# A helical minibinder against a lipoyl-binding domain

A surface built from β-strands and short loops poses a particular chemical problem. Its exposed backbone amides and carbonyls give up water when a partner covers them, and they need new hydrogen bonds in return. A helix has committed most of its own backbone to internal bonds, so it must supply those partners through side chains, while also fitting the nonpolar groups nearby. The target here, a lipoyl-binding domain-containing protein from Corynebacterium, presented such a surface to an 83-residue minibinder.

Target sequence: MIGPLNVYDSRTSDLTVCAGGSSRPGAVRVTLPFMDIFAPFAGHVRFEASDGQTVTTGDRLAVVEAVKVEAVVAAPGPGVVQRGSVEDFSRVDGGDLILRLTALPEPGQ

Starting binder: PDELLREVKEILRKSPERRRVLKNQIKQNREAAKELSPKDLEVMLINLLQIVGFSAAVIKAVLSARLDQMREIYDKVVDIVFN

A model of the two together, with the target as the first chain:
Amino acid sequence: MIGPLNVYDSRTSDLTVCAGGSSRPGAVRVTLPFMDIFAPFAGHVRFEASDGQTVTTGDRLAVVEAVKVEAVVAAPGPGVVQRGSVEDFSRVDGGDLILRLTALPEPGQ
Amino acid sequence: PDELLREVKEILRKSPERRRVLKNQIKQNREAAKELSPKDLEVMLINLLQIVGFSAAVIKAVLSARLDQMREIYDKVVDIVFN
């Protein structure tokens, strides 16, 4: 038997149940807040930050290029870049999530 | 949005570094900003105002009810950043 409470895809429920059956201190994963970064309009995205790159406020993350305009997208705060499934030079629509930053405490206070 | 803009002004008064970053972003995106619809301008403002320290959710909540004023709000933010 695949003893997976995970099989019926009730992950939220399974997480709650597993918390009762496993050691919490060593099994609890810390979840950091995300800053969601969106394309300001439809176009092609060109990333300037690498996946896993540590950035600070104002660092350039990407450029979204349309026929007559382009916009630079910069980091709103310090964080680590997570470049999900959106590939370099791919087409995006306005309001699409193009990457996330895992927020960090301000580096180099 | 008057409360939000007042807070932006106060935060930027205390943080020349954030003001500098915002100036650079607005300059880099000046041409694009002229072409944006109110919905697209809202997205640009969400990205900009996160630099001040507001969460995207808070900014969306304030801005989404005022789509017809989006150009005016953007112009006020620019004025605050540069003046």
């Amino acid at each position: 038997m695949i003893g997976p409470l995970n099989v019926y895809d009730s992950r939220t429920s399974d997480l709650t149940v597993c918390a009762g059956g496993s050691s919490r201190p060593g099994a609890v994963r810390v979840t950091l807040p995300f800053m969601d970064i969106f394309a300001p309009f439809a176009g092609h995205v060109r990333f300037e930050a690498s996946d896993g790159q540590t950035v600070t406020t104002g660092d350039r993350l990407a450029v979204v290029e349309a026929v007559k305009v382009e916009a630079v997208v910069a980091a709103p705060g310090p964080g680590v870049v997570q470049r999900g499934s959106v590939e370099d030079f791919s087409r995006v629509d306005g309001g699409d999530l193009i990457l996330r930053l895992t927020a960090l405490p301000e580096p180099g206070q | 949005p008057d409360e939000l803009l007042r807070e932006v002004k106060e935060i930027l008064r205390k943080s020349p570094e954030r003001r500098r970053v915002l100036k650079n972003q607005i300059k880099q995106n000046r041409e694009a900003a002229k072409e944006l619809s109110p919905k697209d301008l809202e997205v640009m403002l969400i990205n900009l105002l996160q630099i001040v320290g507001f969460s995207a959710a808070v900014i969306k909540a304030v801005l989404s009810a005022r789509l017809d004023q989006m150009r005016e709000i953007y112009d006020k933010v620019v004025d605050i950043v540069f003046n």

All structures and binding outcomes described here came from computational prediction, and none was measured experimentally.

At the start, the binder's helix 2 lay along the target strand spanning V69 to A74, and helix 3 crossed the target segment from D36 to F41. Each trial made one or more substitutions in the reference, meaning the best design up to that point, and was compared with it. Below, residues belong to the binder unless marked as the target's.

## Helix 4 and the contacts near target T57 and P76

Trial 1 made V58->S in helix 4, where the valine had no persistent contact with the target. The substitution was predicted to boost binding, and the variant became the reference. Serine made no lasting contact either, so the interface offered no direct explanation.

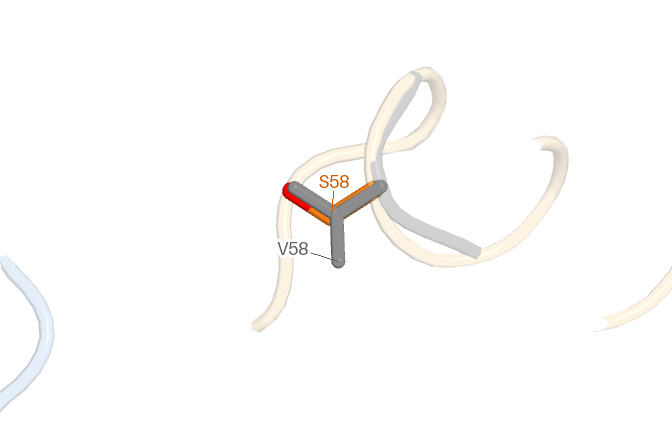
V58->S, with the old binder laid onto the new pose and no target residue near enough to draw; close-ups show old side chains in gray, new ones in orange and target residues in blue. These views use one predicted model apiece and draw its polar contacts as dashes; the discussion ignores those that don't recur across predictions.

In trial 2, V21->I enlarged a helix 2 residue that rested against target T57 and G58. Predicted binding diminished, and valine stayed. Isoleucine still reached target T57 but no longer G58, suggesting that the shorter side chain sat better against this loop.

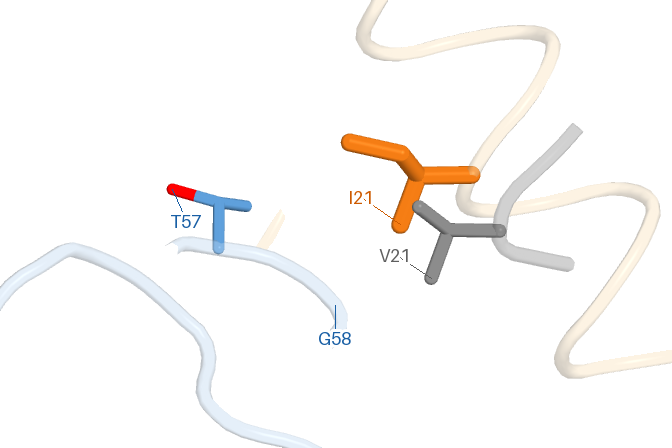
V21->I beside target T57 and G58.

Trial 3 tested I51->L, where the isoleucine of helix 3 leaned on target P76. This was predicted to diminish binding and was not kept. Leucine retained the proline contact, but Q25 lost its packing with target A74, and I46 with target F38. Moving the side chain's branch point may have shifted how the helices were seated.

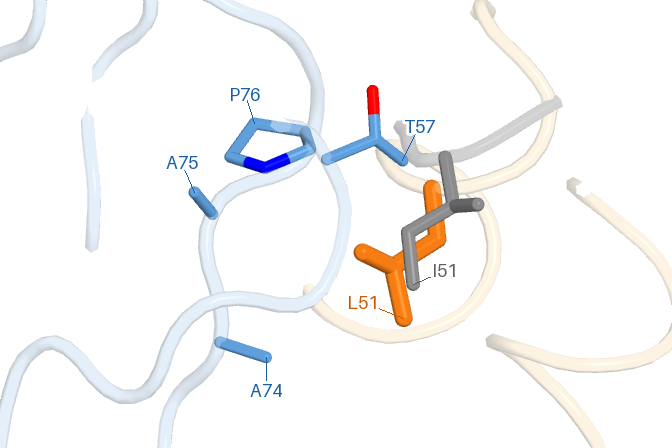
I51->L with target T57, A74, A75 and P76.

## Along the target's strands

Trial 4 combined Q28->V, N29->D, E35->M and L36->I. Q28 had lain against target V72, while N29 touched target A71 and hydrogen-bonded to the V72 backbone. E35 had met target V69, and L36 target F41. Predicted binding diminished sharply, and the set was dropped. No reliable bound arrangement emerged. Aspartate lacks asparagine's hydrogen-bond donor, a plausible cause, although no substitution could be singled out.

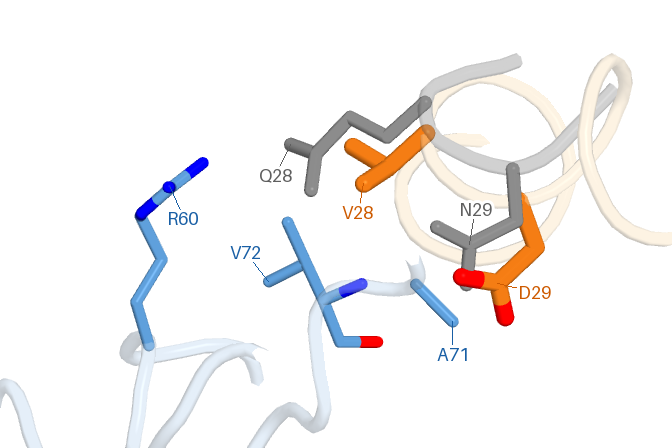
Q28->V and N29->D near target R60, A71 and V72.

Trial 5 brought together Q25->H, A32->L, L36->R and M44->E. Q25 had bonded to the backbone of target V72 and touched target A74; the other three had packed against target V69, F41 and P40, respectively. The combination was predicted to diminish binding greatly and was discarded. The binder's placement became uncertain. Charges at two nonpolar contacts, or extra bulk at position 32, could have been responsible.

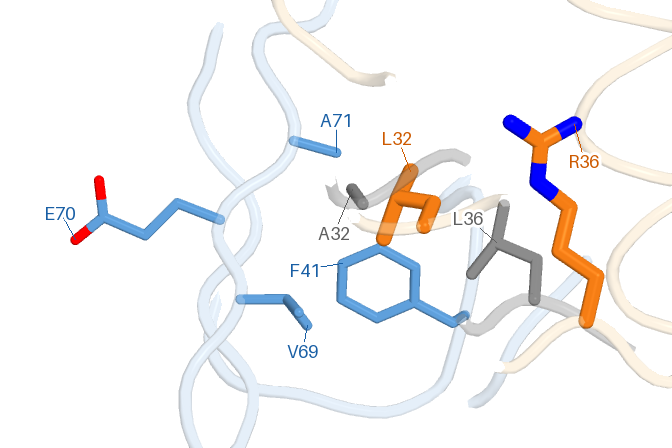
A32->L and L36->R with target F41, V69, E70 and A71.

Trial 6 shortened one side chain with Q50->N. The glutamine had hydrogen-bonded to the backbone of target D36 and lain against target P76. The prediction was for greatly diminished binding, so glutamine remained. The variant could not be placed with confidence. Since both residues carry an amide, reach was the likely issue: one methylene fewer may have left it short of the backbone.

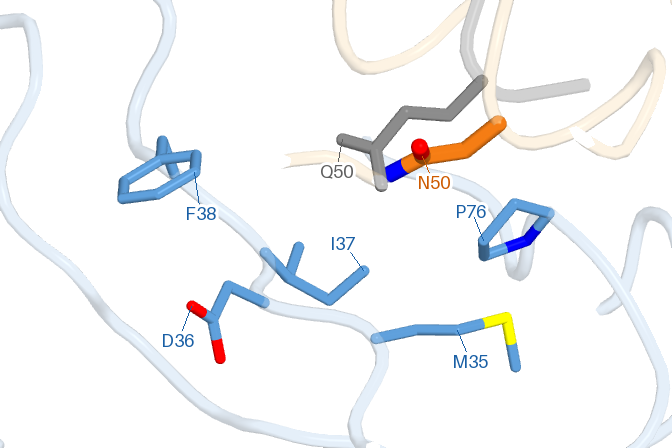
Q50->N with target M35, D36, I37, F38 and P76.

## The loop after helix 3

In trial 7, F54->M replaced a loop residue that had no regular contact with the target. It was predicted to boost binding and was carried forward. Methionine also stayed out of steady contact, but I51 gained packing with target T57 while Q25 lost its bond to the target V72 backbone. Any benefit was probably indirect, perhaps through a resettling of the loop.

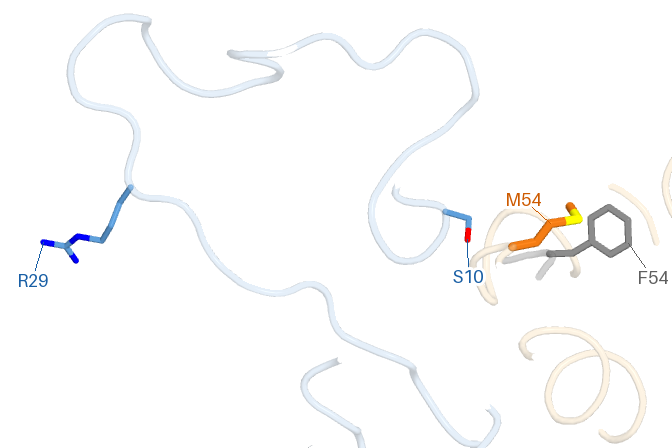
F54->M with target S10 and R29.

Trial 8 changed its neighbor with S55->V; the serine likewise had no lasting target contact. Binding was predicted to diminish steeply, and the reference stood. Valine formed no stable contact itself. Q25 gained a bond to the backbone of target A74, but V21, I51 and A56 lost their packing with target G58, T57 and F38, respectively. A β-branched residue may have favored a loop shape that displaced these contacts.

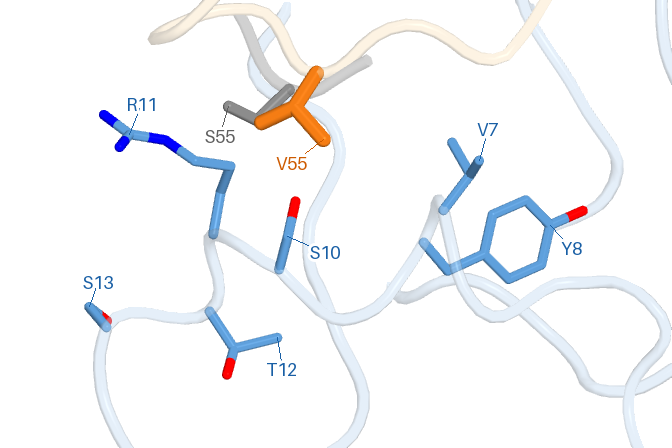
S55->V with target V7, Y8, S10, R11, T12 and S13.

## Helices 2 and 3 across the site

Trial 9 made N29->S alone, replacing the asparagine that touched target A71 and bonded to the target V72 backbone. A large fall in binding was predicted, and asparagine was retained. Serine held neither contact, probably because it was too short. Q25 regained its bond to target V72 but lost target A74, and I51 lost target T57.

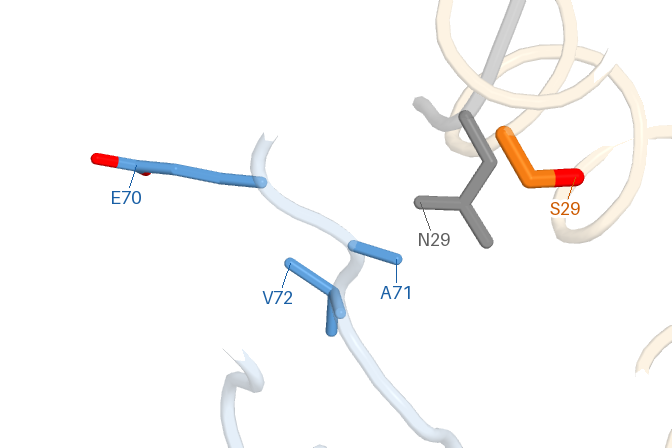
N29->S facing target E70, A71 and V72.

Trial 10 combined L12->A, Q25->V, E35->K and S55->P. L12 and S55 had no steady partners on the target, Q25 touched target A74, and E35 lay against target V69. Together they were predicted to boost binding, and all four entered the reference.

K35 now hydrogen-bonded to the backbone of target K68, V25 only grazed target A74, and A12 and P55 made no lasting contact. Q28 gained a hydrogen bond to target R60 and N29 gained packing with target V72, while M44 lost target P40 and I51 lost target T57. The new polar contacts may have helped, but credit could not be divided. Proline restricts the backbone differently from valine, which might explain why position 55 accommodated it in this combination.

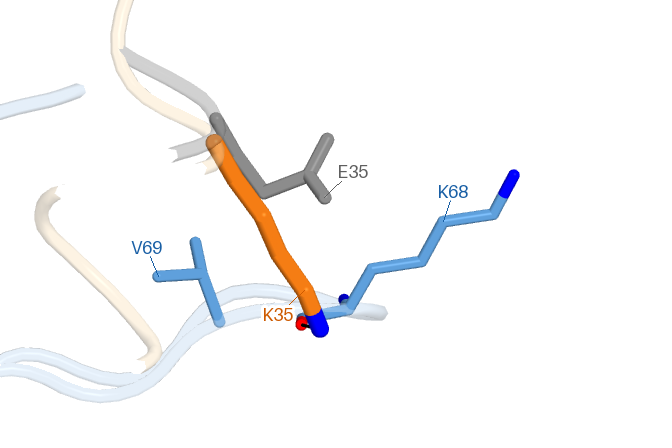
E35->K beside target K68 and V69.

Trial 11 introduced R18->M, N29->D, V43->I and N47->L. R18 had formed a salt bridge with target E106, and V43 had packed against target F38, P40 and G95. N29 had touched target A71 and V72 and bonded to the V72 backbone, while N47 bonded to the backbone of target F38. Predicted binding diminished drastically, and none was kept. No trustworthy complex was obtained. Removing a charge pair and both asparagine amides together probably left target polar groups without partners.

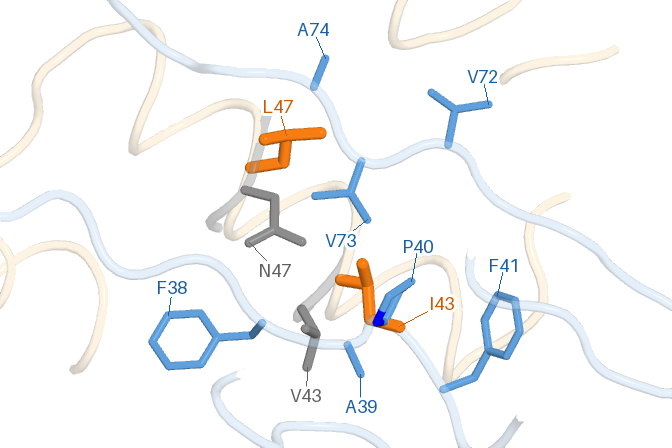
V43->I and N47->L laid onto the earlier design's pose, with target F38 to F41 and V72 to A74.

Trial 12 paired N29->Y with V43->I, altering the asparagine on target A71 and V72 and the valine on target F38, P40 and G95. The pair was predicted to diminish binding severely and was set aside. Tyrosine touched only target A71, without the backbone bond, and isoleucine met target G94 and G95 instead of F38 and P40. N47 gained packing with target F38, but Q28 and K35 lost their hydrogen bonds and D40 lost target P40. Either larger residue may have pushed the helices out of position.

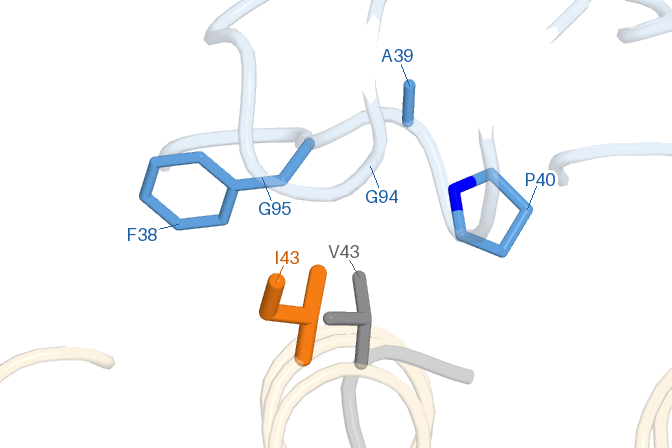
V43->I with target F38, A39, P40, G94 and G95.

Trial 13 applied N29->I, D40->Q, V43->Y and I51->W. N29 and V43 had the contacts just described, D40 lay on target P40 and F41, and I51 on target P76. Binding was predicted to be far weaker, so the reference was unchanged. The modelled complex was too uncertain to interpret. Two bulky aromatics and the loss of the N29 amide were all plausible causes.

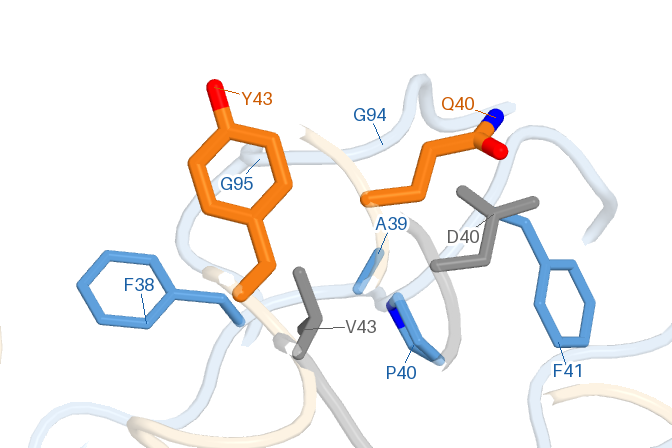
V43->Y and D40->Q with target F38 to F41, G94 and G95.

In trial 14, N24->R lengthened a helix 2 residue with no consistent target contact. It was predicted to diminish binding and was not adopted. Arginine bonded to the backbone of target G58, but Q28 lost its bond to target R60. The added positive charge may have disturbed that target arginine, offsetting the new bond.

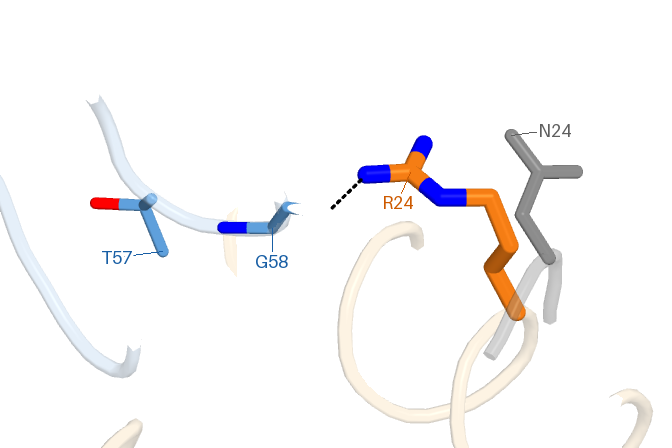
N24->R near target T57 and G58.

Trial 15 made V43->M alone, at the valine seated against target F38, P40 and G95. Predicted binding diminished markedly, and valine stayed. Methionine touched the same residues, yet D40 lost target P40, I46 lost target F38, and Q50 lost its bond to the target D36 backbone. The longer side chain probably propped helix 3 away from the surface. Crowding would also fit the earlier isoleucine and tyrosine variants.

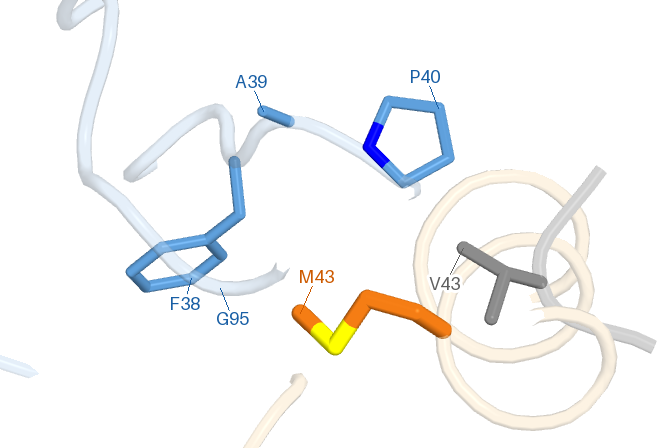
V43->M with target F38, A39, P40 and G95.

Trial 16 made A32->E, where alanine only brushed target V69, E70 and A71. The substitution was predicted to diminish binding heavily and was rejected. No dependable binding geometry was found. There was probably little room here, consistent with the leucine variant in trial 5, and a carboxylate near target E70 may have added repulsion.

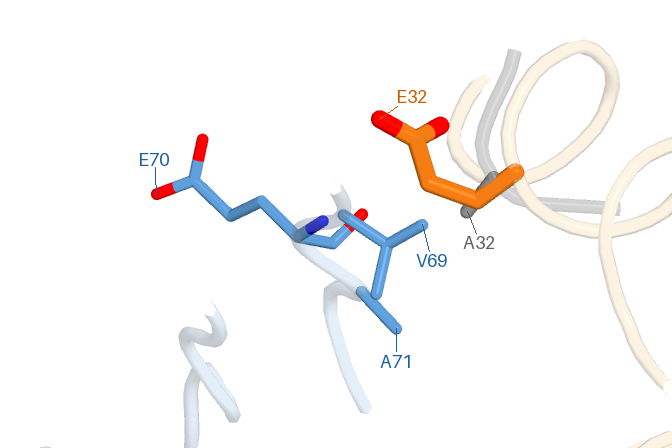
A32->E facing target V69, E70 and A71.

## Charged residues around the rim

Trial 17 combined E7->R in helix 1 with K60->R in helix 4; neither old residue held a steady target contact in the reference. The pair was predicted to boost binding and was carried forward. R7 made no persistent contact, and the binder's R60 just grazed target F38. A more positive binder might suit this acidic target, but the contacts explained little and the two effects were not separated.

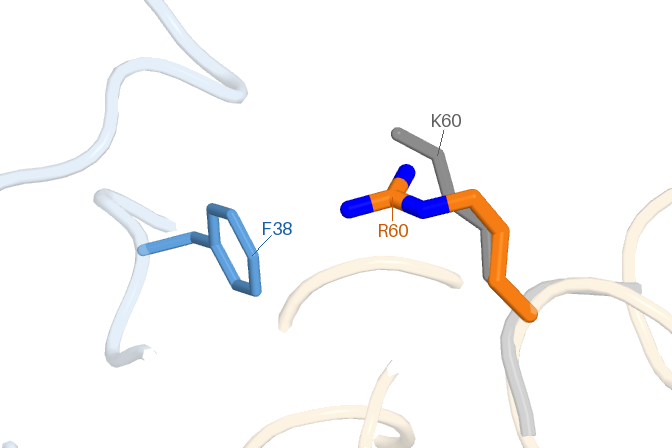
K60->R beside target F38.

In trial 18, D40->A trimmed the aspartate lying against target P40 and F41. The prediction showed a boost in binding, and this variant became the reference. Alanine kept only the target F41 contact. N47 gained packing with target I37 and I51 with target T57, while N29 lost target A71. Removing a charge from a nonpolar patch probably lowered the cost of shedding water, and alanine also favors a helix.

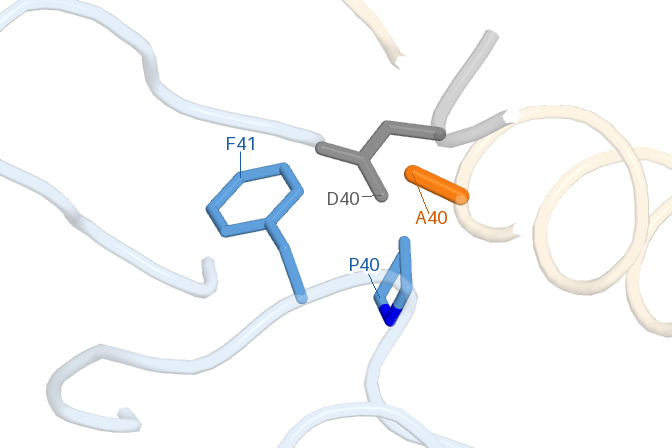
D40->A with target P40 and F41.

Trial 19 tested K35->R, at the lysine bonded to the backbone of target K68. Predicted binding was essentially unchanged, and lysine stayed. Arginine made only glancing contact with target K68, suggesting that this particular hydrogen bond contributed little.

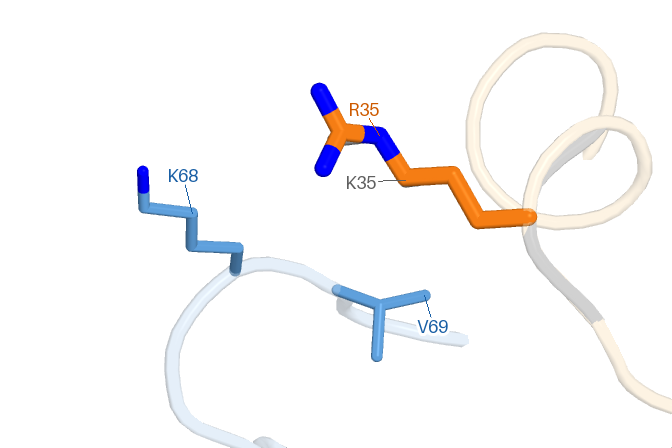
K35->R beside target K68 and V69.

## The interface as a whole

The best design came from trial 18. It carried E7->R, L12->A, Q25->V, E35->K, D40->A, F54->M, S55->P, V58->S and K60->R. It was predicted to bind far better than the starting binder, with a confidently modelled interface.

Final binder: PDELLRRVKEIARKSPERRRVLKNVIKQNREAAKKLSPKALEVMLINLLQIVGMPAASIRAVLSARLDQMREIYDKVVDIVFN

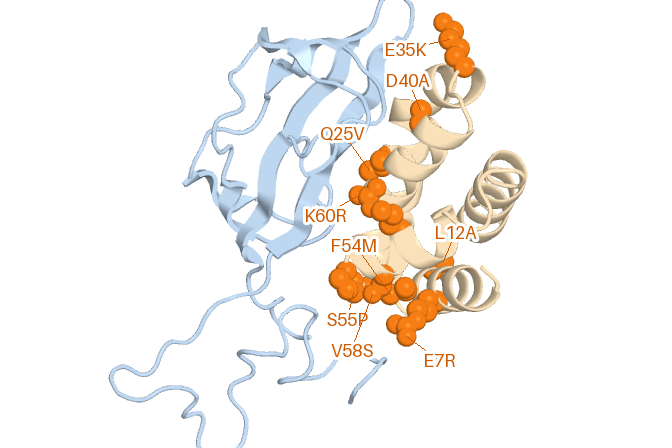
The whole final complex, with the target in pale blue, the binder in pale orange and side chains that differ from the start as orange spheres.

The predictions favored side-chain amides of the right length to meet the target's backbone: N29 at target V72 and Q50 at target D36. N47 made a similar bond at target F38, though it was never changed alone. Around these, R18 paired with target E106, Q28 bonded to target R60, and position 35 accepted lysine or arginine near target K68.

For packing, the predictions favored compact nonpolar residues: V43 on target F38 and P40, A40 on target F41, V21 on target T57 and G58, I51 near target T57, and a small alanine at position 32. L36, I46 and A56 completed the cover over the two target phenylalanines. They disfavored shortening the amides at 29 and 50, enlarging 21, 32 or 43, leucine at 51, acidic residues at 32 or 40, arginine at 24 and valine at 55.